A surface that sets a few nonpolar side chains among many charged and polar ones poses a double problem for a binder, which must cover the greasy part while compensating every polar group it strips of water. The site studied here, on a VOC domain-containing protein from leotiomyceta, was of this kind, and the binder was a 72-residue minibinder. None of the designs was made or assayed, so all structures and binding effects are predictions.

The target sequence was: MASPDSANGHKFLHTALRVTDIEKSVEFYSGLFNMKILYRRELDTATLVFLGHSDAAAPERPLMSREGVLELVAAKGKSQTIAGIGFGSTSHFIKMAFSVPDLPTTVKQLKCQNVKVVNDVGVDEFTEAVASFMDCKLTDLNSDKELRDALKPVCFVEDPNGYLIEIVQS

The starting design was: RPPGDETEEELVAAALEVAREAGLLDDPEKRAEVIRRARFVKSLGDDYKKKNPDYVPVEGIAEKVAAIVASV

Folding the sequences together gives this model.
């Protein structure tokens, strides 16, 4: 499968996340979301892992021409504070998203593998965690019919670092 | 058994038994993956419980093992 050709030639390649335990993060994304390690580098200051989905039609596509790539960065320094863990006032990153072919089955399997579900599919009331990510009061979130309708078919989970993951039915 | 009561060793052993029954263990890469996934699942649950004391896992060991093996 070739990536879509952009009419202007620009591409959005990868997004980088700081992680604490690189192997645990790799297990989450590769084991539960079927991503593969595309490239791994051990620097003196950090371990870098680039994850993506297999492309059987273009297995030799170079890293710098792939879209939908996640870069994990585990710093080797003394203080390993991760911005975005527990979402706070200093973090402006909100979420990543995956689409999956069978959302109900995926969510059940994630729960069974101890993934924290922040908000399940189809719930009538959202959690304080969702309100925090949306930067609004919970009462405003639950009274906004258009937003509630948009979020109802979506599942939110946390990755091992506390980053929010949106999961939708493809 | 209460959800989350299992030790890492118990979860690994149970996952390997189900993987053996599914015929996965003739492949040493699959064997390693089952062990790695079971340890990951235990670690993830421990971290979430430590970080969020109100977190209560609802799935028992049998459900966890089935999901682990299906994901390998």
């Amino acid at each position: 499968m070739a990536s879509p050709d952009s009419a202007n030639g620009h591409k959005f390649l990868h997004t980088a996340l700081r992680v604490t335990d690189i192997e645990k993060s790799v297990e989450f994304y590769s084991g539960l979301f079927n991503m593969k390690i595309l490239y791994r580098r051990e620097l003196d200051t950090a371990t870098l892992v680039f994850l993506g989905h297999s492309d059987a039609a273009a297995p030799e596509r170079p890293l710098m021409s792939r879209e939908g790539v996640l870069e994990l960065v585990a710093a080797k320094g003394k203080s390993q504070t991760i911005a975005g863990i527990g979402f706070g006032s200093t973090s402006h990153f909100i979420k990543m998203a995956f689409s999956v072919p069978d959302l109900p089955t995926t969510v059940k399997q994630l729960k069974c593998q101890n993934v924290k579900v922040v908000n399940d599919v189809g719930v009538d009331e959202f959690t304080e965690a969702v309100a925090s990510f949306m930067d609004c009061k919970l009462t405003d979130l639950n009274s906004d019919k258009e937003l509630r309708d948009a979020l109802k078919p979506v599942c939110f989970v946390e990755d091992p670092n506390g980053y929010l993951i949106e999961i939708v039915q493809s | 058994r209460p959800p989350g009561d299992e030790t890492e060793e118990e979860l690994v052993a149970a996952a390997l038994e189900v993987a053996r029954e599914a015929g996965l263990l003739d492949d040493p890469e699959k064997r390693a993956e089952v062990i790695r996934r079971a340890r990951f699942v235990k670690s993830l649950g421990d971290d979430y419980k430590k970080k969020n004391p109100d977190y209560v896992p609802v799935e028992g060991i049998a459900e966890k093992v089935a999901a682990i093996v299906a994901s390998v």

In the starting model, the binder's second helix supplied most of the interface. Its R36 and R37 formed salt bridges with target E27, while S43 and D47 engaged target K24. Between these polar groups, F40, V41 and L44 lay across a patch that included target F28, L32, V115 and P160. Each candidate was built on the best design so far, termed the parent, and compared with it.

The candidate R37M/V41M altered an arginine that touched target E27 and G31 and a valine that rested against target Q113 and N114. Swapping in the methionines was predicted to leave a far weaker binder. No reliable bound arrangement emerged. Loss of the salt bridge to E27 was a plausible cause, although the longer side chain at 41 may have contributed.

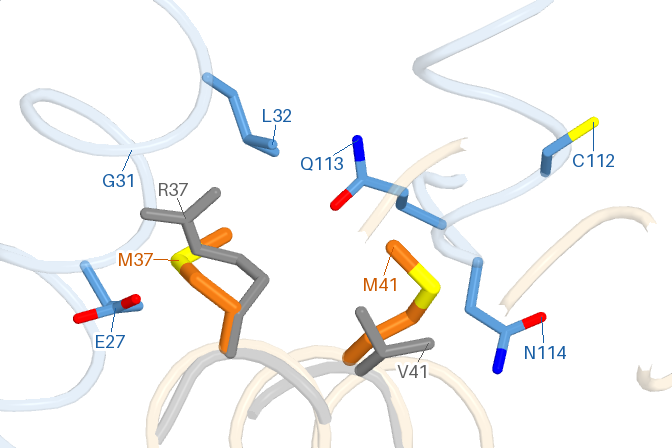
R37M/V41M laid onto the parent's pose near target E27, G31, Q113 and N114, with old side chains gray, new ones orange and target residues blue. The close-ups each come from a single predicted structure, whose polar contacts are dashed; some don't hold up in repeat predictions, and the text doesn't count them.

In G45D/I68T, the original residues only grazed target N114 and Q113, respectively. Carrying these replacements, the binder was expected to interact much more weakly than the parent. It could not be placed with confidence, which such marginal contacts did little to explain; the added polarity may have disturbed packing within the binder.

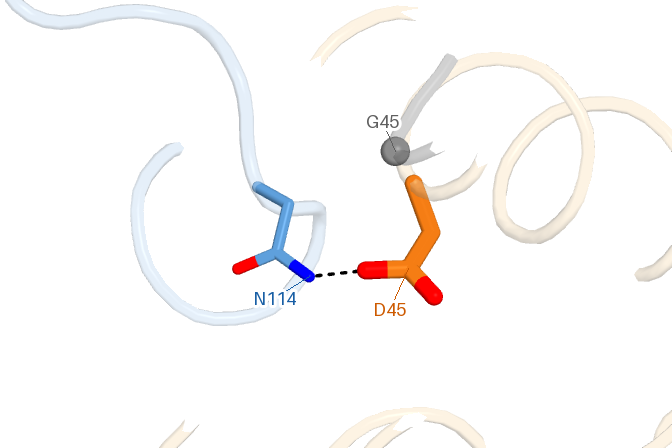
G45D beside target N114.

A67P/S71L changed the third helix, where A67 lay against target C112 and Q113 and S71 skirted G31 and Q113. Predicted affinity fell sharply, and no dependable complex was obtained. Proline lacks the amide hydrogen that a helix requires and may have distorted this segment, though its effect could not be separated from that of the bulky leucine.

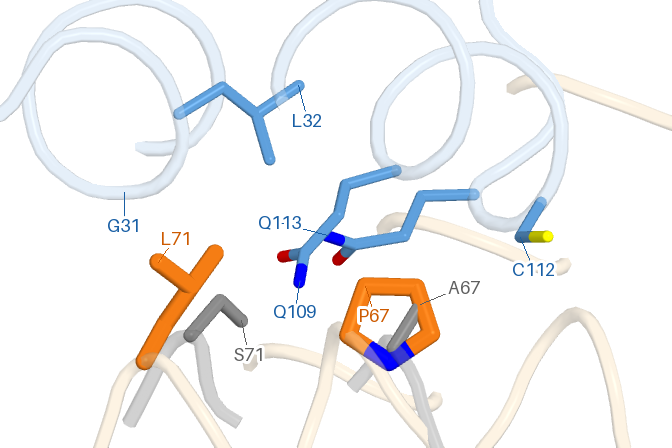
A67P/S71L superimposed on the parent's pose near target G31, L32, C112 and Q113.

K51R/N52D replaced two residues at the end of the second helix, neither in steady contact with the target. Computed binding rose, and this candidate became the parent. R51 formed a salt bridge with target E158 and hydrogen bonds to the backbone of D159 and P160, while D52 paired with target K116. Among other shifts, binder L44 moved from target N114 toward F28. The complementary charges probably extended the interface, with arginine's broad guanidinium group reaching acceptors that lysine had not held.

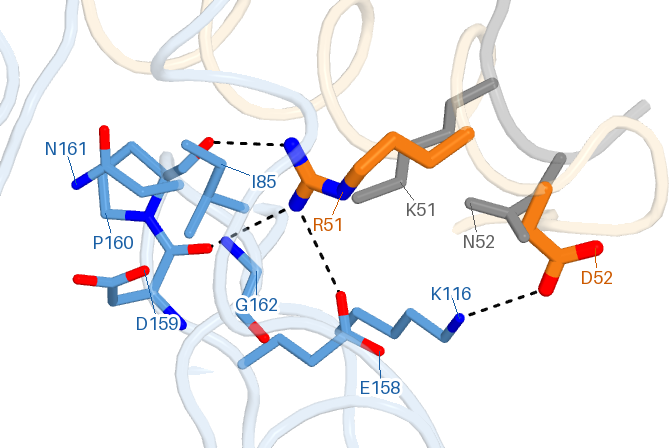
K51R/N52D with target K116, E158, D159 and P160.

V56K/V65A involved a loop valine and a third-helix valine, both without lasting target contacts. All told, the variant was predicted to bind more strongly, and both replacements were carried forward. Neither new residue engaged the target, but binder R36 and R37 gained contacts around target E27 and G31, while R51 lost its bond to target D159 and E59 its contact with target K111. Any benefit was presumably indirect, perhaps through the way the binder's helices settled.

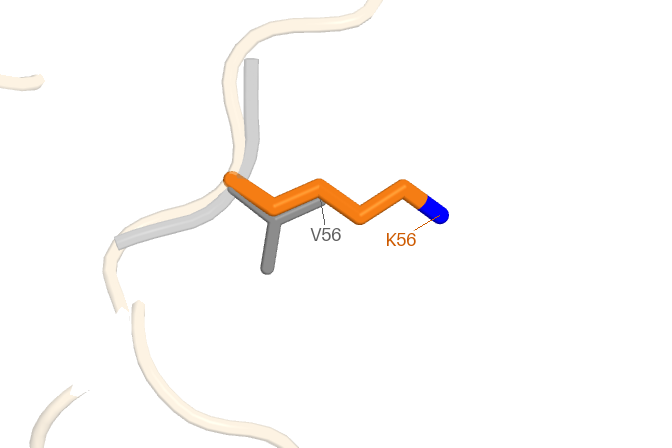
V56K, with no target residue close enough to be drawn.

D5E/K50G also concerned residues with no steady partner on the target. The prediction was probably indistinguishable from that for the parent, which was retained. The new residues likewise made no contacts, and recovery of the binder's interactions with target D159 and K111 brought no evident advantage.

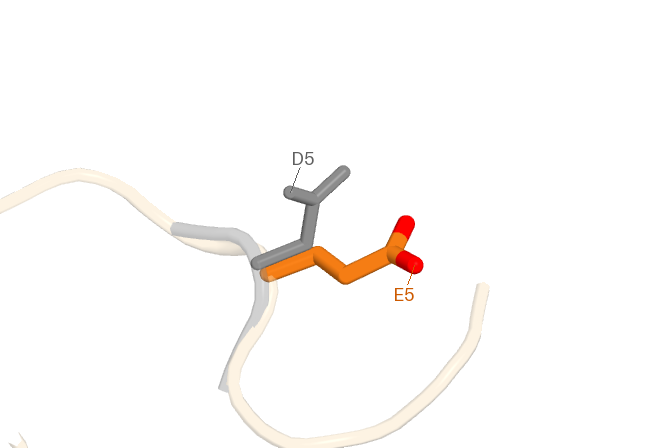
D5E from D5E/K50G, with no target residue near enough to show.

D5E/G60T combined the same lengthening of an acidic side chain with replacement of a loop glycine that had no stable target contact. Introducing the pair was predicted to give a stronger binder, and it became the parent. Although neither residue touched the target steadily, binder Y55 gained a hydrogen bond to target N114 and E59 regained target K111. Threonine may have restrained the loop bearing these residues, but it was never examined without D5E.

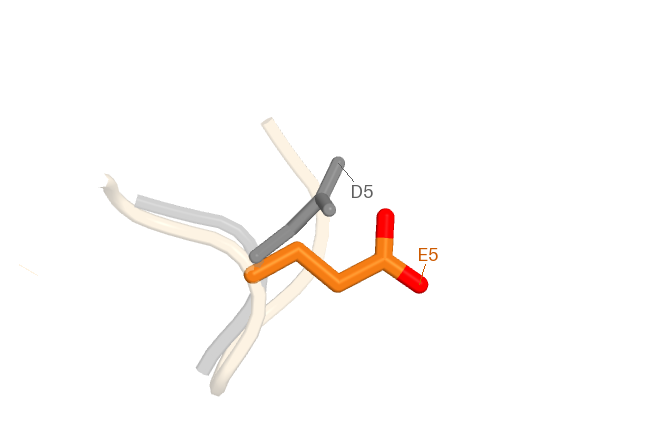
D5E from D5E/G60T, with no target residue within drawing range.

L44G/R51D removed the leucine covering target F28, V115 and P160 and reversed the charge facing target E158. With these replacements, the modelled interaction was far weaker than the parent's, and no credible binding mode remained. Glycine would leave the nonpolar patch uncovered and aspartate would repel E158, so either could have been responsible.

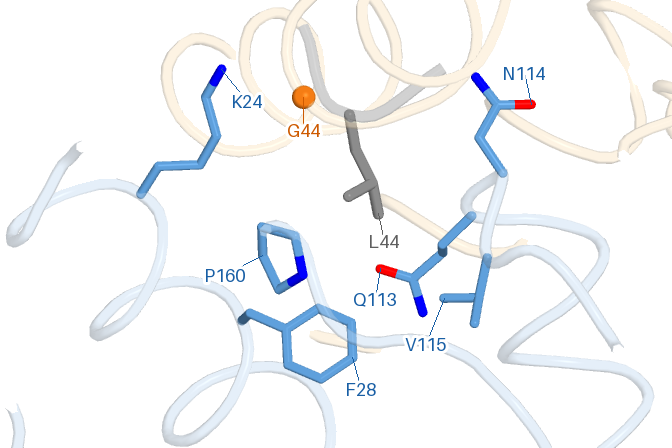
L44G overlaid on the parent's pose near target F28, V115 and P160.

L44Q/Y48E changed the same leucine along with a tyrosine that lay over target N114, V115, K116 and E158 and hydrogen-bonded to the E158 backbone. Affinity was expected to decrease greatly. The model found no trustworthy placement. Glutamine probably suited the nonpolar patch poorly, while glutamate gave up the ring's broad surface and brought a like charge near E158.

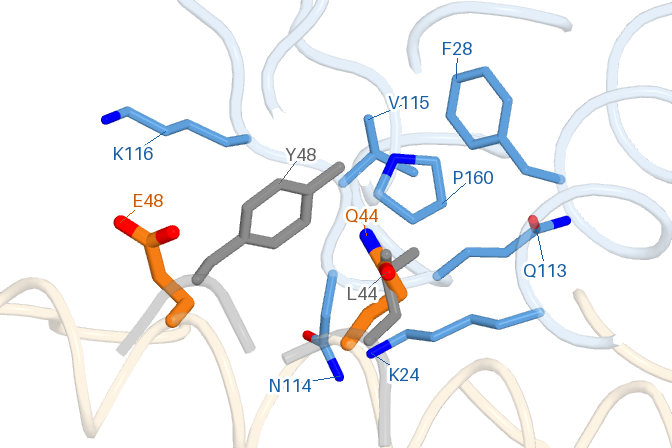
L44Q/Y48E near target F28, N114, V115, K116 and P160.

V41Y/D52W enlarged the valine beside target Q113 and N114 and the aspartate paired with target K116. Predicted binding dropped steeply. Y41 reached target L32 and hydrogen-bonded to Q113, and W52 lay against K116 and E158, donating a hydrogen bond to the latter. However, the K116 salt bridge was gone, and binder R37 lost much of its hold on target E27 and G31. The large rings seemed to gain their contacts at the expense of more useful ones.

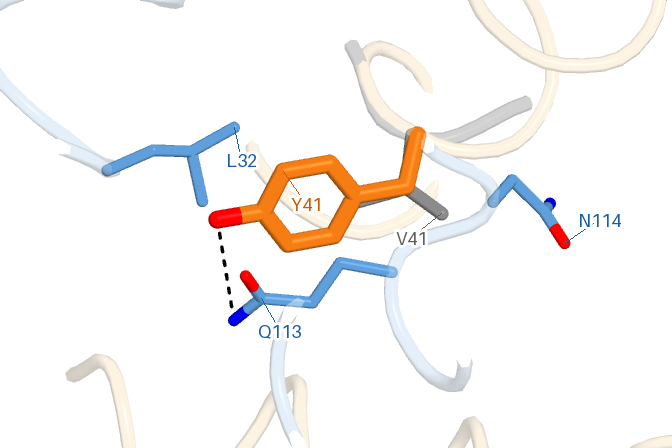
V41Y with target L32, Q113 and N114.

F40I/Y55Q replaced two aromatic residues: F40 sat among target K24, E27, F28 and L32, and Y55 leaned on target K116 while hydrogen-bonding to N114. Overall, the variant was computed to bind far more weakly. Its position on the target was unresolved. Isoleucine preserved hydrophobicity and glutamine the capacity for hydrogen bonding, suggesting that the size and flat shape of one or both rings mattered.

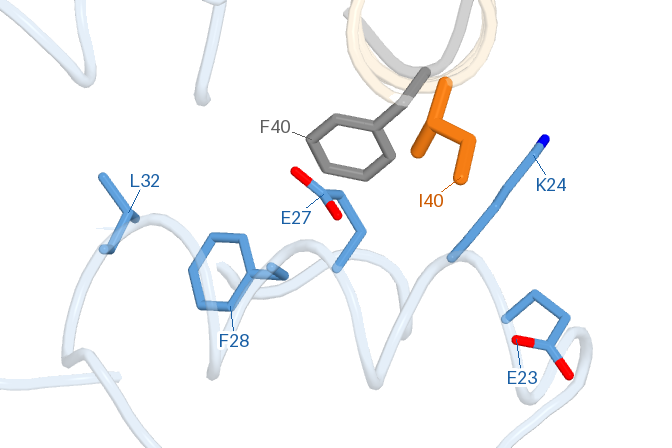
F40I among target K24, E27, F28 and L32.

In K42Y/P57A, both original residues merely brushed target N114. The prediction pointed to much looser binding than the parent's, with no convincing complex. The contacts offered no clear explanation, although proline may have helped to shape the loop carrying binder Y55 and E59.

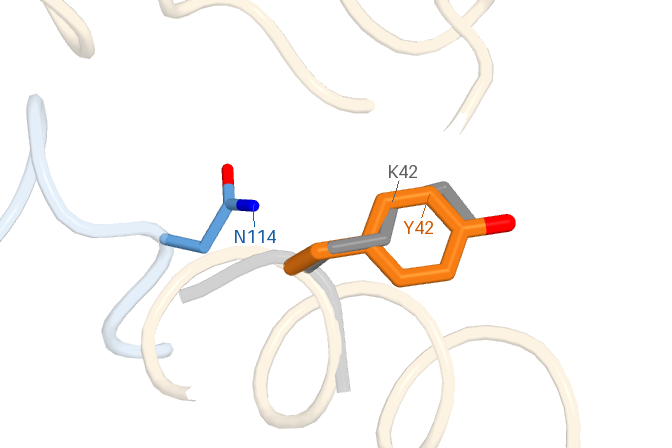
K42Y placed on the parent's pose beside target N114.

R36F/L44E exchanged an arginine paired with target E27 and the leucine over target F28, V115 and P160. Making these replacements was predicted to leave a much weaker binder. No bound geometry could be assigned with confidence. Besides forfeiting a salt bridge, the pair would have pressed a carboxylate against nonpolar groups, a costly position for a charge.

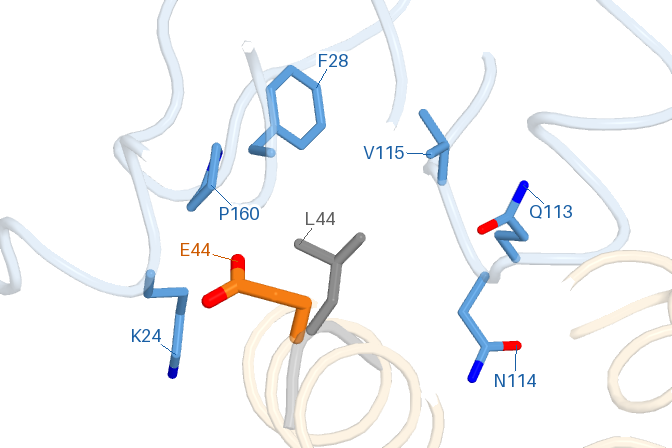
R36F/L44E, showing L44E on the parent's pose near target F28, V115 and P160.

V41I/R51Q added one carbon to the valine beside target Q113 and N114 and neutralized the arginine bound to target E158, D159 and P160. The resulting interaction was modelled as weaker than the parent's, though the decline was not severe. I41 kept the contact with Q113 and the backbone hydrogen bond to N114, but Q51 held no steady partner. Binder F40 also lost target L32, and Y55 a hydrogen bond to N114. The missing arginine interactions were the likeliest cause, without excluding crowding by isoleucine.

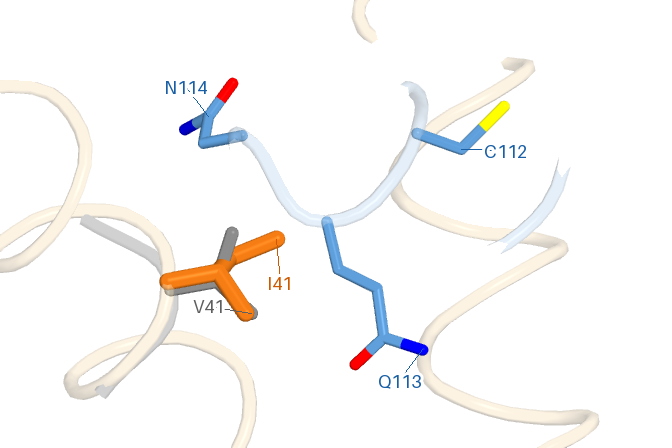
V41I with target C112, Q113 and N114.

E59Y/K64E altered a glutamate lying against target K111 and C112 and a lysine that touched target C112 and hydrogen-bonded to N114. Expected affinity decreased markedly. Y59 retained both neighbors, and E64 kept the hydrogen bond but no longer packed against the target. Further away, binder R37 lost hydrogen bonds to target E27 and Q113, and L44 slipped from target F28 toward N114. Changes at this edge may thus have displaced the main binding helix.

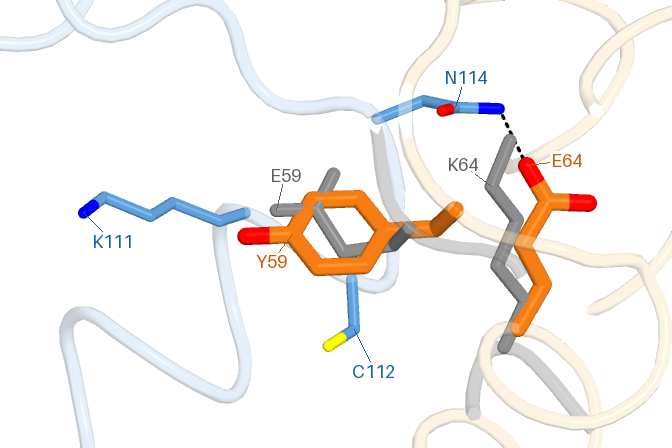
E59Y/K64E with target K111, C112 and N114.

R36A/R37L removed both arginines paired with target E27, of which R37 also reached target G31 and Q113. Modelled binding dropped a long way. A36 made no steady contact and L37 only grazed E27 and Q113, while binder F40 and L44 lost target L32 and F28, respectively. The arginines probably both compensated the glutamate and kept the neighboring nonpolar residues seated.

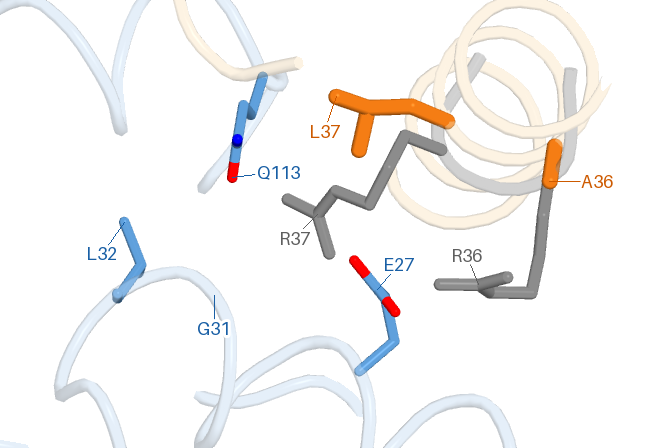
R36A/R37L near target E27, G31, L32 and Q113.

R51H/K64V shortened the basic residues that engaged target E158, D159 and P160 on one side and target C112 and N114 on the other. On balance, this variant was predicted to bind far more weakly. H51 touched target F87 instead of the arginine's partners, and V64 kept C112 but could not hydrogen-bond to N114. Binder Y55 also lost a bond to N114, and E59 lost target K111. Packing alone apparently could not substitute for the polar interactions.

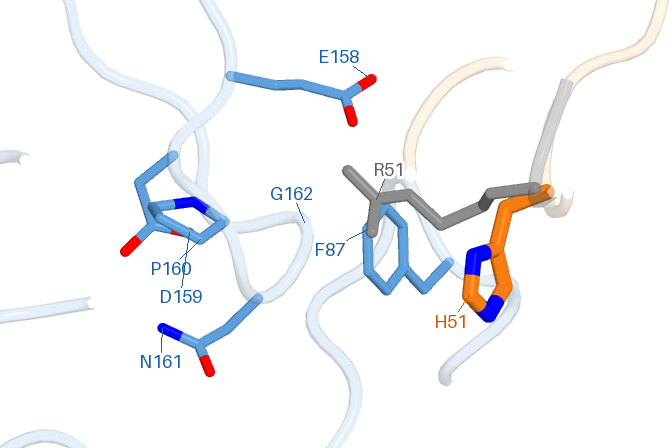
R51H with target F87, E158, D159 and P160.

The best design was therefore the parent established by D5E/G60T, carrying D5E/K51R/N52D/V56K/G60T/V65A in all. It was predicted to bind far better than the starting design, with a confidently modelled interface.

Its sequence was: RPPGEETEEELVAAALEVAREAGLLDDPEKRAEVIRRARFVKSLGDDYKKRDPDYKPVETIAEKAAAIVASV

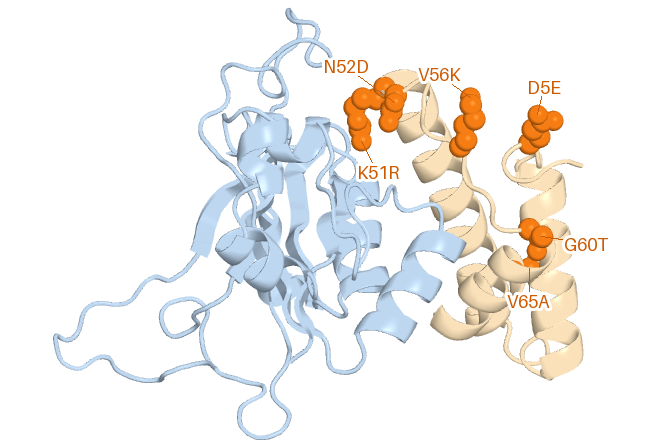
The final complex, with the target pale blue, the binder pale orange and side chains differing from the start as orange spheres.

Because replacements came in pairs, the requirements of individual positions remained inferences. The predictions favored a nonpolar center on the binder's second helix, with aromatic F40 against target F28 and L32, aliphatic L44 over target F28, V115 and P160, and compact V41 beside target Q113 and N114. Around it they favored matched charges: R36 and R37 for target E27, D47 for K24, R51 for E158 and the adjoining backbone, and D52 for K116. Tyrosines at binder positions 48 and 55 combined packing with hydrogen bonding around target N114, K116 and E158, while E59, E63, K64 and a small A67 met the target segment from K108 to N114. The predictions disfavored glycine or polar residues at 44, longer side chains at 41, proline within the third helix, loss of the interfacial rings, and any exchange of a paired charge for additional nonpolar contact.